The target is the Exodeoxyribonuclease V alpha subunit from Pseudomonadota.

Target sequence: MKTSSNLPHNTDHPQEKLQGSVERVTFHSESSGFCVLRVKVKGQRELITVIGSAASATAGEYIDCLGFWVNDRQHGQQFKTVSIKIVPPTTAKAV

Starting nanobody, numbered sequentially along the chain: QVQLQESGGGLVQAGGSLRLSCAASGNIERILVIGWYRQAPGKEREFVAAILSSGITNYADSVKGRFTISRDNAKNTVYLQMNSLKPEDTAVYYCASEDKEYWGQGTQVTVSS

A model of the two together, with the target as the first chain:
Amino acid sequence: MKTSSNLPHNTDHPQEKLQGSVERVTFHSESSGFCVLRVKVKGQRELITVIGSAASATAGEYIDCLGFWVNDRQHGQQFKTVSIKIVPPTTAKAV
Amino acid sequence: QVQLQESGGGLVQAGGSLRLSCAASGNIERILVIGWYRQAPGKEREFVAAILSSGITNYADSVKGRFTISRDNAKNTVYLQMNSLKPEDTAVYYCASEDKEYWGQGTQVTVSS
């Protein structure tokens, strides 16, 4: 097998979309924006771990993400984001 | 609860290197996120680097390119390799899991000019 330094970059992989509501903020660094979120996604039985960067992260917010799926044997599916956009909730009135 | 213990700090000249260790009392694979943080005198504790169980890493901008976080599951240990150290890296360094409920004593890193 030939090993190579030609690793794919993010632009060589089709980005996928993920939308859902944040159930819990597992980790958030205010200084870097790095966050790990547990997200309820329509059609998924289990919460999805979403990894990314956001200036603020709050449970109950609805998010629209672009990124890639990553599997972890211990913690299930993870979605590593290129971007996270907080959007108005579609199922609850803003107060 | 998995307890985490820091070690490896010391005094080093600017431009030098140190490797910090974060040893876990239990199975490190069950911890989703382990991070390194630092606190200089008179300043708030700040994020340095994190590694997820999947191997995904993230770094504060101030250390990107100089510091590398890694993990060794067989030894239940996370490492922070610190290269090209600067006096502004002087701080007590802490490791913690995602809940950040328990902090150890930390390990002092002092970078002399």
């Amino acid at each position: 097998m030939k090993t190579s330094s030609n690793l794919p970059h993010n632009t060589d992989h089709p980005q996928e979309k993920l939308q859902g509501s944040v159930e819990r903020v597992t980790f958030h660094s205010e200084s870097s924006g790095f966050c790990v979120l547990r997200v309820k996604v329509k059609g998924q039985r289990e919460l999805i771990t979403v990894i990314g960067s956001a200036a603020s992260a709050t449970a109950g917010e609805y998010i629209d993400c672009l990124g890639f799926w990553v599997n972890d044997r211990q913690h299930g599916q993870q979605f590593k984001t290129v971007s996270i956009k907080i959007v108005p909730p579609t199922t609850a009135k803003a107060v | 609860q998995v307890q985490l213990q820091e070690s490896g700090g010391g005094l080093v000249q600017a431009g030098g290197s140190l490797r910090l260790s974060c040893a876990a009392s239990g199975n490190i694979e069950r911890i989703l996120v382990i991070g390194w943080y630092r606190q200089a005198p008179g300043k708030e504790r700040e994020f340095v680097a994190a590694i997820l169980s999947s191997g995904i890493t993230n770094y504060a901008d101030s250390v990107k390119g100089r510091f590398t976080i890694s993990r060794d599951n067989a030894k239940n240990t996370v490492y922070l390799q610190m290269n090209s150290l600067k006096p502004e890296d002087t701080a007590v360094y802490y490791c913690a899991s995602e809940d950040k409920e328990y902090w150890g004593q930390g390990t002092q890193v002092t970078v002399s000019s």

Nothing here is measured: every structure and every effect on binding is a model's prediction.

## Step 1: L32->H and S54->Y

With L32->H in the binder's CDR1 and S54->Y in its CDR2, predicted binding deteriorates sharply versus the starting design, our baseline. Originally, L32 rests against target H75, while S54 touches target D72 and hydrogen-bonds to target Q78. Two new rings may fit this patch poorly, but the model cannot place the variant reliably enough to show it.

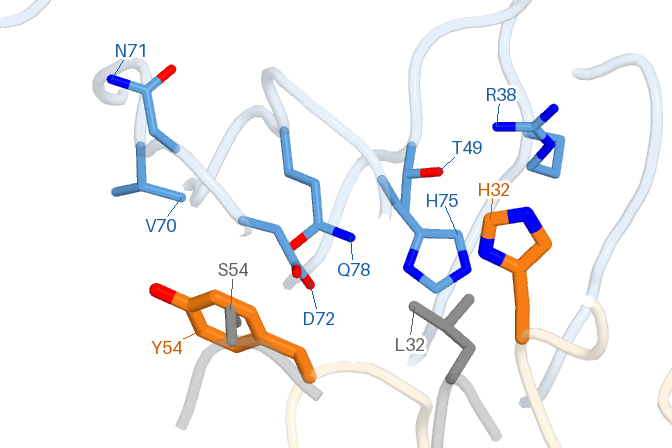
Binder mutations S54->Y and L32->H, with old side chains in gray, new ones in orange, and target residues including D72, H75 and Q78 in blue. These views use one predicted model apiece and draw its polar contacts as dashes; some don't hold up in repeat predictions, and the text doesn't count them.

## Step 2: R30->T and S53->Q

With R30->T in CDR1 and S53->Q in CDR2 introduced, predicted affinity falls. In the baseline, R30 hydrogen-bonds to target H75 through its backbone, and S53 bonds to target D72 and H75. The variant's pose is uncertain, although glutamine may be too long to reproduce serine's bonds.

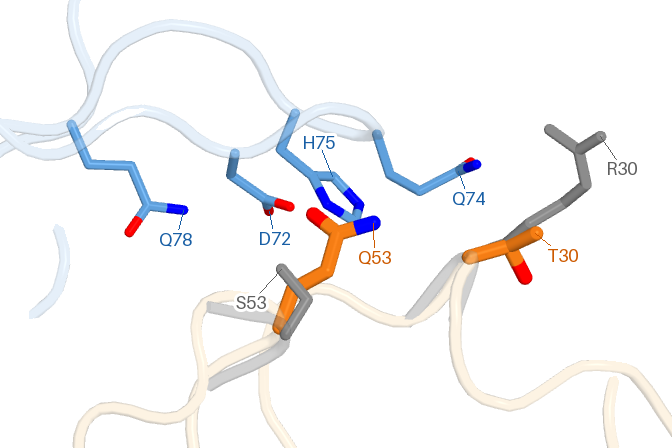
S53->Q and R30->T laid onto the baseline pose, beside target D72, Q74, H75 and Q78.

## Step 3: L32->Y and E98->L

According to the model, L32->Y with E98->L in CDR3 appears to compromise binding severely. The mutations replace side chains that lie against target H75 and T26, respectively. No dependable structure emerges, and either change could be responsible.

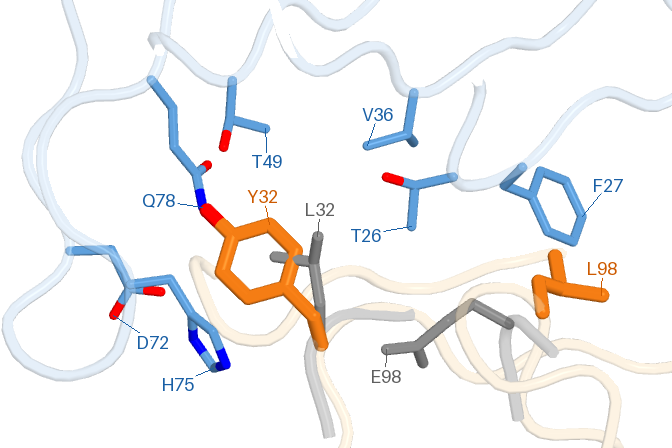
L32->Y and E98->L superimposed on the baseline pose, near target T26, F27 and H75.

## Step 4: E29->S and S53->N

For E29->S in CDR1 with S53->N, computed binding is essentially unaltered. Binder position 29 trades contact with target Q74 for a backbone hydrogen bond to target H75. N53 keeps serine's bond to target H75, leans on that residue, and bonds to target Q78 in place of D72.

Elsewhere, binder L32, A50 and I56 lose their respective contacts with target H75, F34 and K80. Gains and losses plausibly cancel, and the baseline stays.

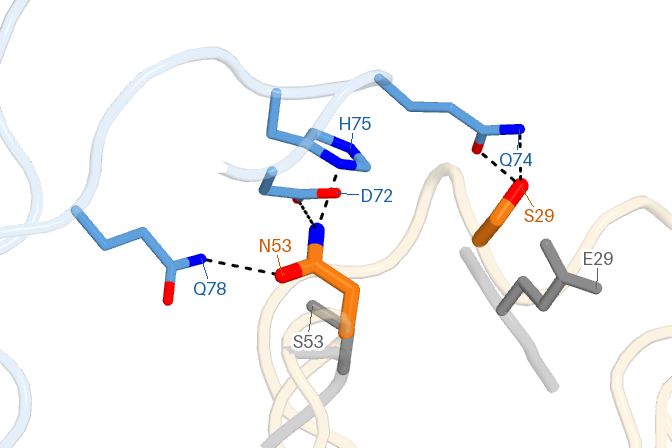
S53->N and E29->S beside target D72, Q74, H75 and Q78.

## Step 5: L32->E, V33->L and I56->D

Relative to the baseline, L32->E and V33->L in CDR1 with I56->D in CDR2 make a poorer predicted binder. All three original side chains are hydrophobic: L32 meets target H75, V33 meets target F27 and V36, and I56 meets target I51 and K80. Burying two new carboxylates could be costly, but without a trustworthy pose that remains an inference.

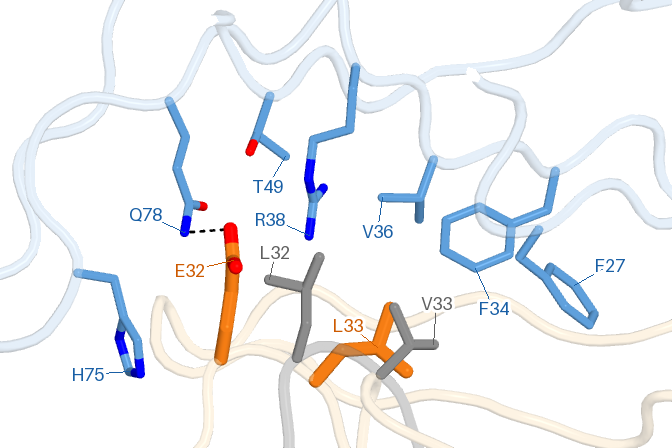
L32->E and V33->L with target F27, F34, V36 and H75.

## Step 6: E29->L and S54->T

With E29->L and S54->T, modelled binding deteriorates versus the baseline. The mutations alter the binder's contact with target Q74 and the serine that engages target D72 and Q78. Threonine adds only a methyl group, yet the pair yields no settled pose, so the contacts leave the loss unexplained.

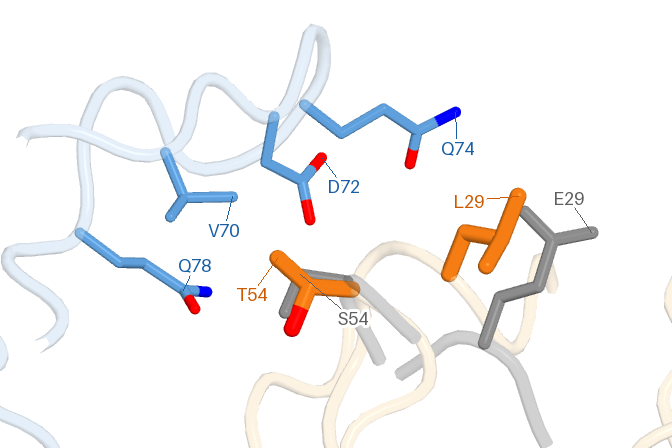
S54->T and E29->L near target V70, D72, Q74 and Q78.

## Step 7: L32->Y and S54->D

Once L32->Y and S54->D are introduced, expected affinity drops. Aspartate would put a negative charge beside target D72, and tyrosine would add bulk where leucine meets target H75. Repulsion and crowding are both plausible, though the variant's placement is too uncertain to confirm either.

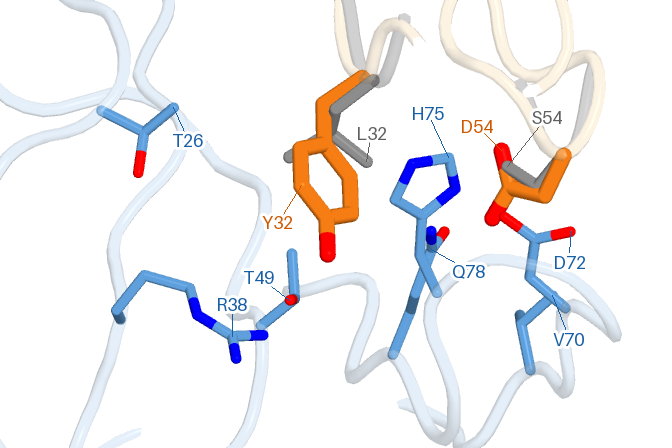
L32->Y and S54->D overlaid on the baseline pose, with target T49, D72, H75 and Q78.

## Step 8: L32->N and N58->H

In the prediction, L32->N with N58->H in CDR2 appears to be neutral. N32 still touches target H75 and adds packing and a hydrogen bond with target Q78. H58 sits against target F34, as asparagine does.

The binder also shifts. Its framework residue Y37 gains a bond to the backbone of target T26, and its F47 reaches target H28 and F34. In exchange, binder L52 leaves target V36 and I51, and binder S53 loses its bond to target D72. New contacts in one region seem to be paid for in another, and neither mutation is kept.

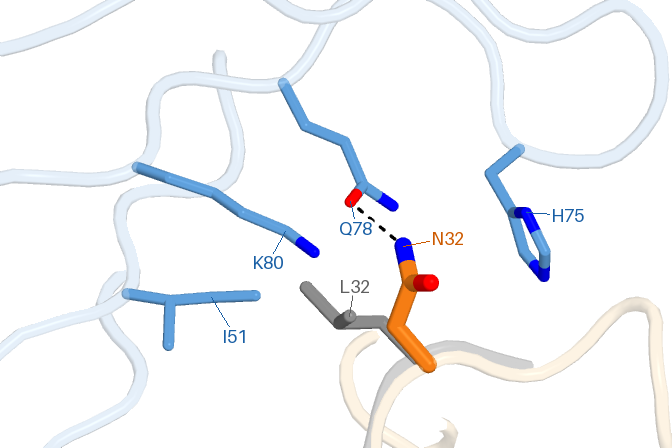
L32->N near target I51, H75 and Q78, with the old binder laid onto the new pose.

## Step 9: I31->V and L32->Y

The computation for I31->V and L32->Y, both in CDR1, gives weaker binding. I31 only grazes target H75, whereas L32 packs against it. No reliable pose is available. Tyrosine at 32 has now accompanied a loss with three different partners, which casts suspicion on it without isolating it.

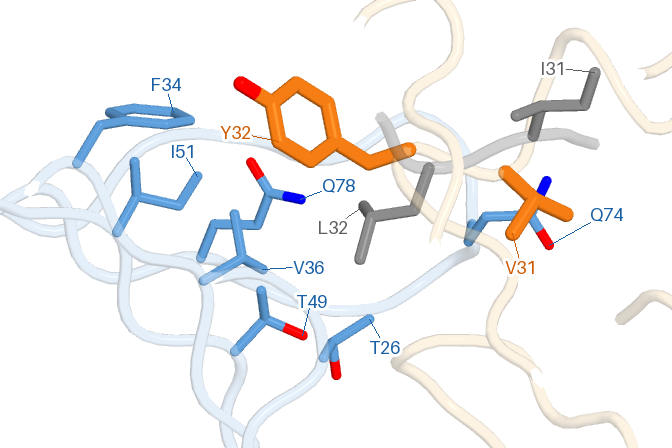
L32->Y and I31->V with target V36, T49, Q74 and Q78.

## Step 10: L32->Y and V33->W

Compared with the baseline, L32->Y and V33->W make a far poorer binder in the model. Valine at 33 fits against target F27 and V36. Tryptophan is also hydrophobic but may be too large there, especially next to another new ring. The model finds no convincing arrangement to check this against.

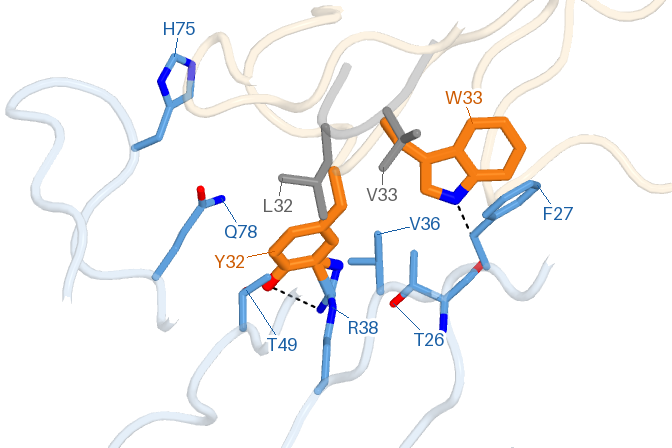
L32->Y and V33->W beside target F27, V36, T49 and H75.

## Step 11: L32->W and S54->R

With L32->W and S54->R, predicted binding deteriorates greatly. Both side chains are much larger than the leucine and serine that sit by target H75, D72 and Q78. Arginine could in principle pair with target D72, but no credible pose supports such a salt bridge. The starting design is still the baseline.

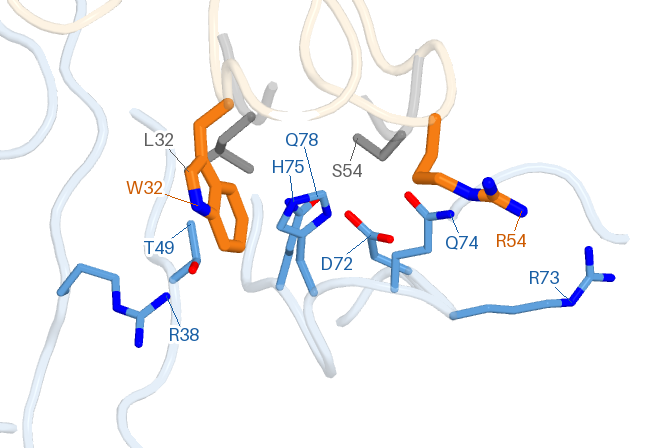
L32->W and S54->R near target R38, D72, H75 and Q78.

## Step 12: R30->T and V33->L

With R30->T and V33->L in place, predicted affinity rises. T30 retains the hydrogen bond to target H75, which uses the binder's backbone and so does not require arginine. L33 keeps contact with target F27 and reaches target F34 instead of V36.

Leucine's extra length may fit the two aromatic rings better, though the pair shares the credit. Each mutation also appears in an earlier losing combination, a reminder that a group's result need not apply to every member. Both enter the baseline.

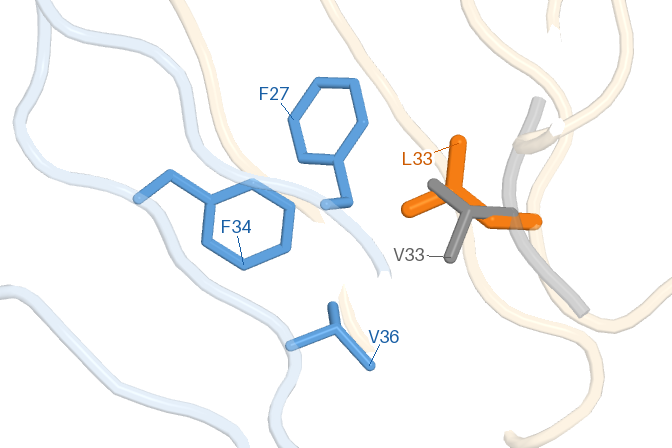
V33->L among target F27, F34 and V36.

## Step 13: L32->D and A50->P

By the model's account, L32->D with A50->P in CDR2 appears to compromise binding heavily. Aspartate puts a charge where leucine contacts target H75. Proline replaces an alanine lying against target F34 and, lacking a backbone NH, may distort the binder's strand. The pose is unresolved, so both explanations are tentative.

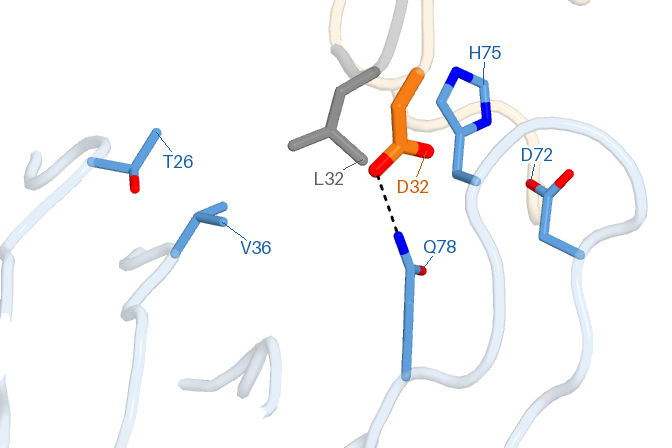
L32->D with target V36, D72, H75 and Q78.

## Step 14: S54->I and T57->W

For S54->I and T57->W, both in CDR2, computed binding is much tighter. I54 gives up serine's hydrogen bonds to target D72 and Q78 and packs against that aspartate instead. T57 has no consistent partner, but W57 lies along target S4, S5 and N6 and forms main-chain hydrogen bonds with the last of these.

Its neighbours join in: binder G55 bonds through its backbone to target N6, and binder I56 moves from target I51 and K80 to N6 and L7. Engaging the target's N-terminal loop probably drives the gain, with the broad indole offering a surface to settle on, although the two mutations are not tested apart. Both are carried forward.

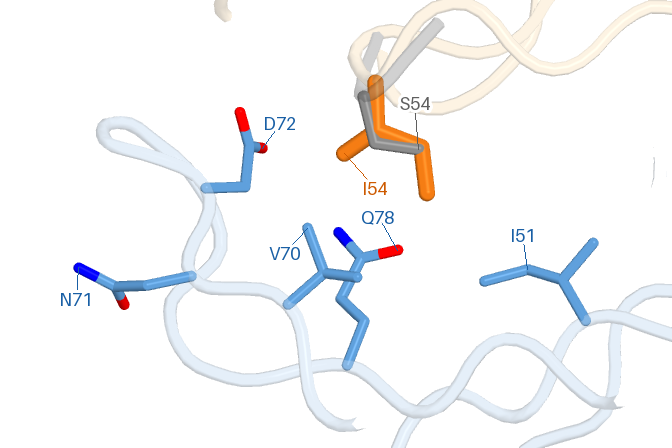
S54->I beside target I51, V70, D72 and Q78.

## Step 15: E29->S and N58->H

Relative to the new baseline, E29->S and N58->H make a roughly equivalent predicted binder. Either residue at binder position 29 only brushes target Q74 and H75. H58 preserves asparagine's hydrogen bonds to the target's S4 backbone and S32, stays against target F34, and adds packing on target S4 and S5.

Binder L32 and D61 gain contacts with target T49 and S4, while binder F47 and I56 lose target S29 and L7. The exchange looks even, and the baseline is unchanged.

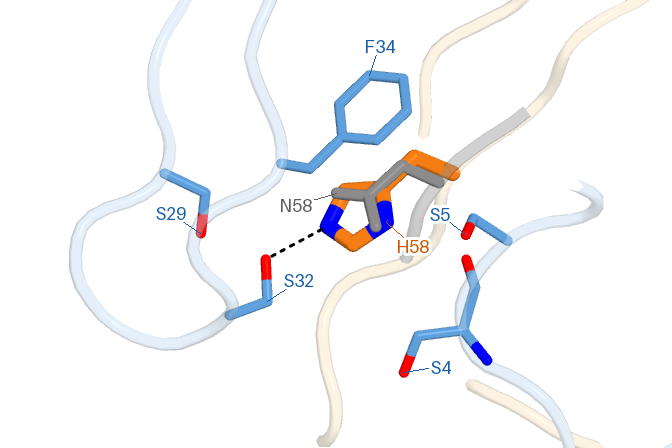
N58->H among target S4, S5, S32 and F34.

## Step 16: I56->T, N58->Q and Y59->Q

With I56->T, N58->Q and Y59->Q in CDR2, modelled binding deteriorates steeply. T56 exchanges isoleucine's packing on target N6, L7 and F34 for contact and a hydrogen bond with target K80. Q58 keeps target F34 but loses the bonds to target S4 and S32. Q59 gives up tyrosine's packing and backbone pairing with target S4 and scarcely reaches target S32.

Binder G55 and W57 also lose contacts with the target's N-terminal loop. Releasing much of that loop is the likely cost.

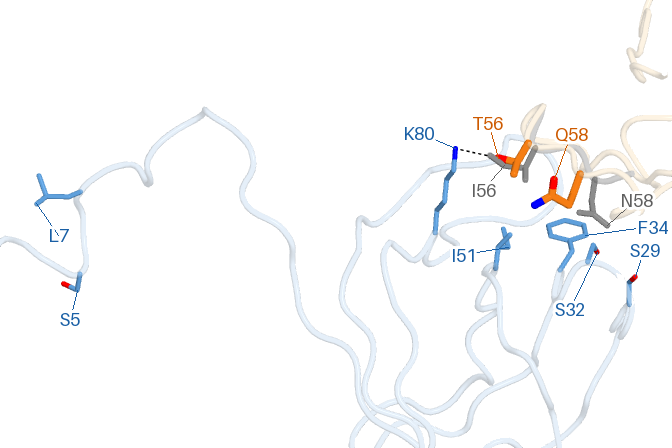
I56->T and N58->Q with target L7, S32, F34 and K80.

## Step 17: T30->Y and I54->L

When T30->Y and I54->L are introduced, predicted affinity falls a long way. Y30 touches target Q74 but lacks threonine's backbone bond to target H75. L54 extends beyond target D72 to V70 and Q78, while binder I56 slips from target N6 and L7 to I51.

Position 54 thus gains neighbours as the design declines. The missing hydrogen bond or the looser hold on the N-terminal loop may outweigh the added packing.

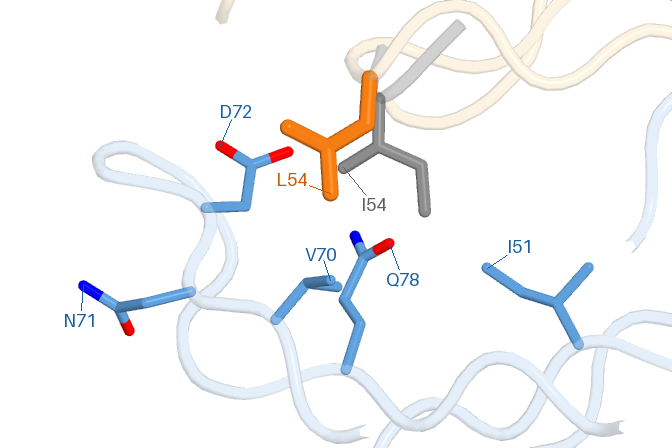
I54->L near target I51, V70, D72 and Q78.

## Step 18: E29->S, L52->V and Y59->H

According to the model, E29->S with the CDR2 mutations L52->V and Y59->H appears to boost binding. Binder position 29 remains at the fringe of target Q74 and H75. V52 keeps target F34 and I51 but no longer reaches target V36. H59 retains the backbone pairing with target S4 without tyrosine's packing.

Nearby, binder I54 gains target I51 and V70, and binder I56 also picks up target I51. The smaller valine may let CDR2 settle closer to this hydrophobic patch, though its effect is not isolated. All three mutations join the baseline.

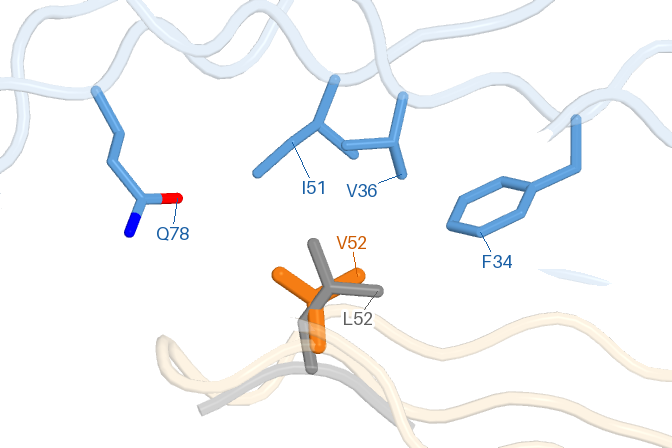
L52->V beside target F34, V36 and I51.

## Step 19: I31->T and N58->Q

Computed binding for I31->T with N58->Q is weaker, so neither is kept. Binder position 31 hardly contacts target H75 before or after. Q58 holds on to target F34 and the backbone of target S4, but now touches target S32 without a hydrogen bond. Binder framework residue K64 also loses target T3.

Both variants carrying Q58 lack the bond to target S32, suggesting that one extra methylene spoils its geometry.

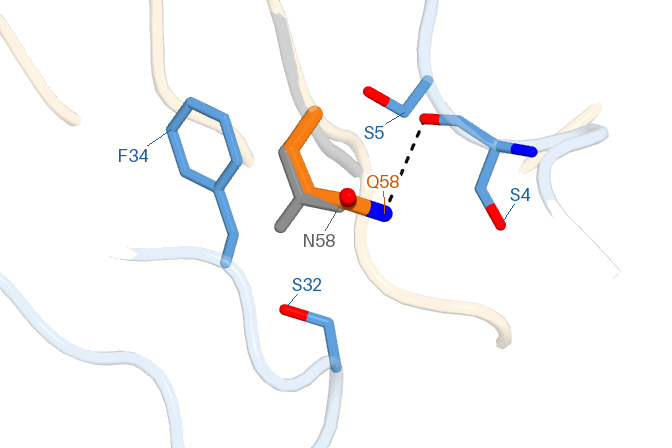
N58->Q among target S4, S5, S32 and F34.

## The final design

The best design overall comes from step 18 and is predicted to bind far better than the start. It carries E29->S, R30->T, V33->L, L52->V, S54->I, T57->W and Y59->H, and its interface is modelled with confidence.

Final sequence: QVQLQESGGGLVQAGGSLRLSCAASGNISTILLIGWYRQAPGKEREFVAAIVSIGIWNHADSVKGRFTISRDNAKNTVYLQMNSLKPEDTAVYYCASEDKEYWGQGTQVTVSS

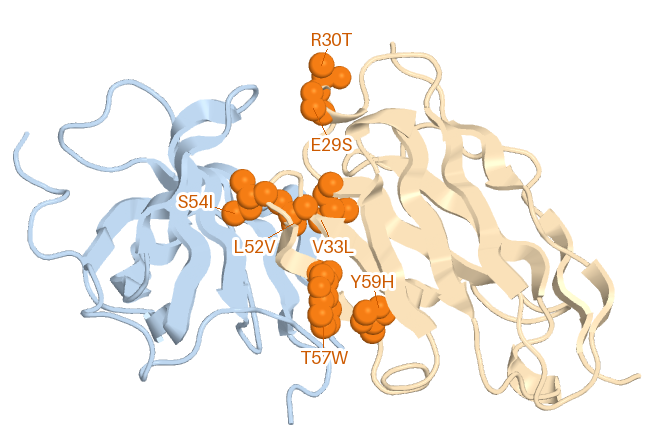
The whole final complex, with the target in pale blue, the binder in pale orange, and side chains that differ from the start as orange spheres.

## What this target wants

The predictions favor an interface led by CDR2, with medium-sized aliphatic side chains on the target's strands. Binder L33 covers target F27, supported by framework F47, while binder V52, I54 and I56 share target F34, I51 and V70. Beside them, binder S53 hydrogen-bonds to target D72, H75 and Q78, and the backbone of binder T30 holds target H75.

They also favor engaging the target's N-terminal loop through binder positions 55 to 59. That means a hydrophobic residue at 56, tryptophan at 57, and asparagine or histidine at 58 to bond with both target S4 and S32. Tyrosine or histidine at 59 preserves the backbone pairing.

The predictions weigh against combinations that put aromatic or acidic residues at binder position 32, tryptophan at 33, polar residues at 56 or glutamine at 58. Leucine is the safest choice at 32, and isoleucine is the only replacement at 54 found in an improved design. Because every step changes several residues, these preferences are inferred from combinations.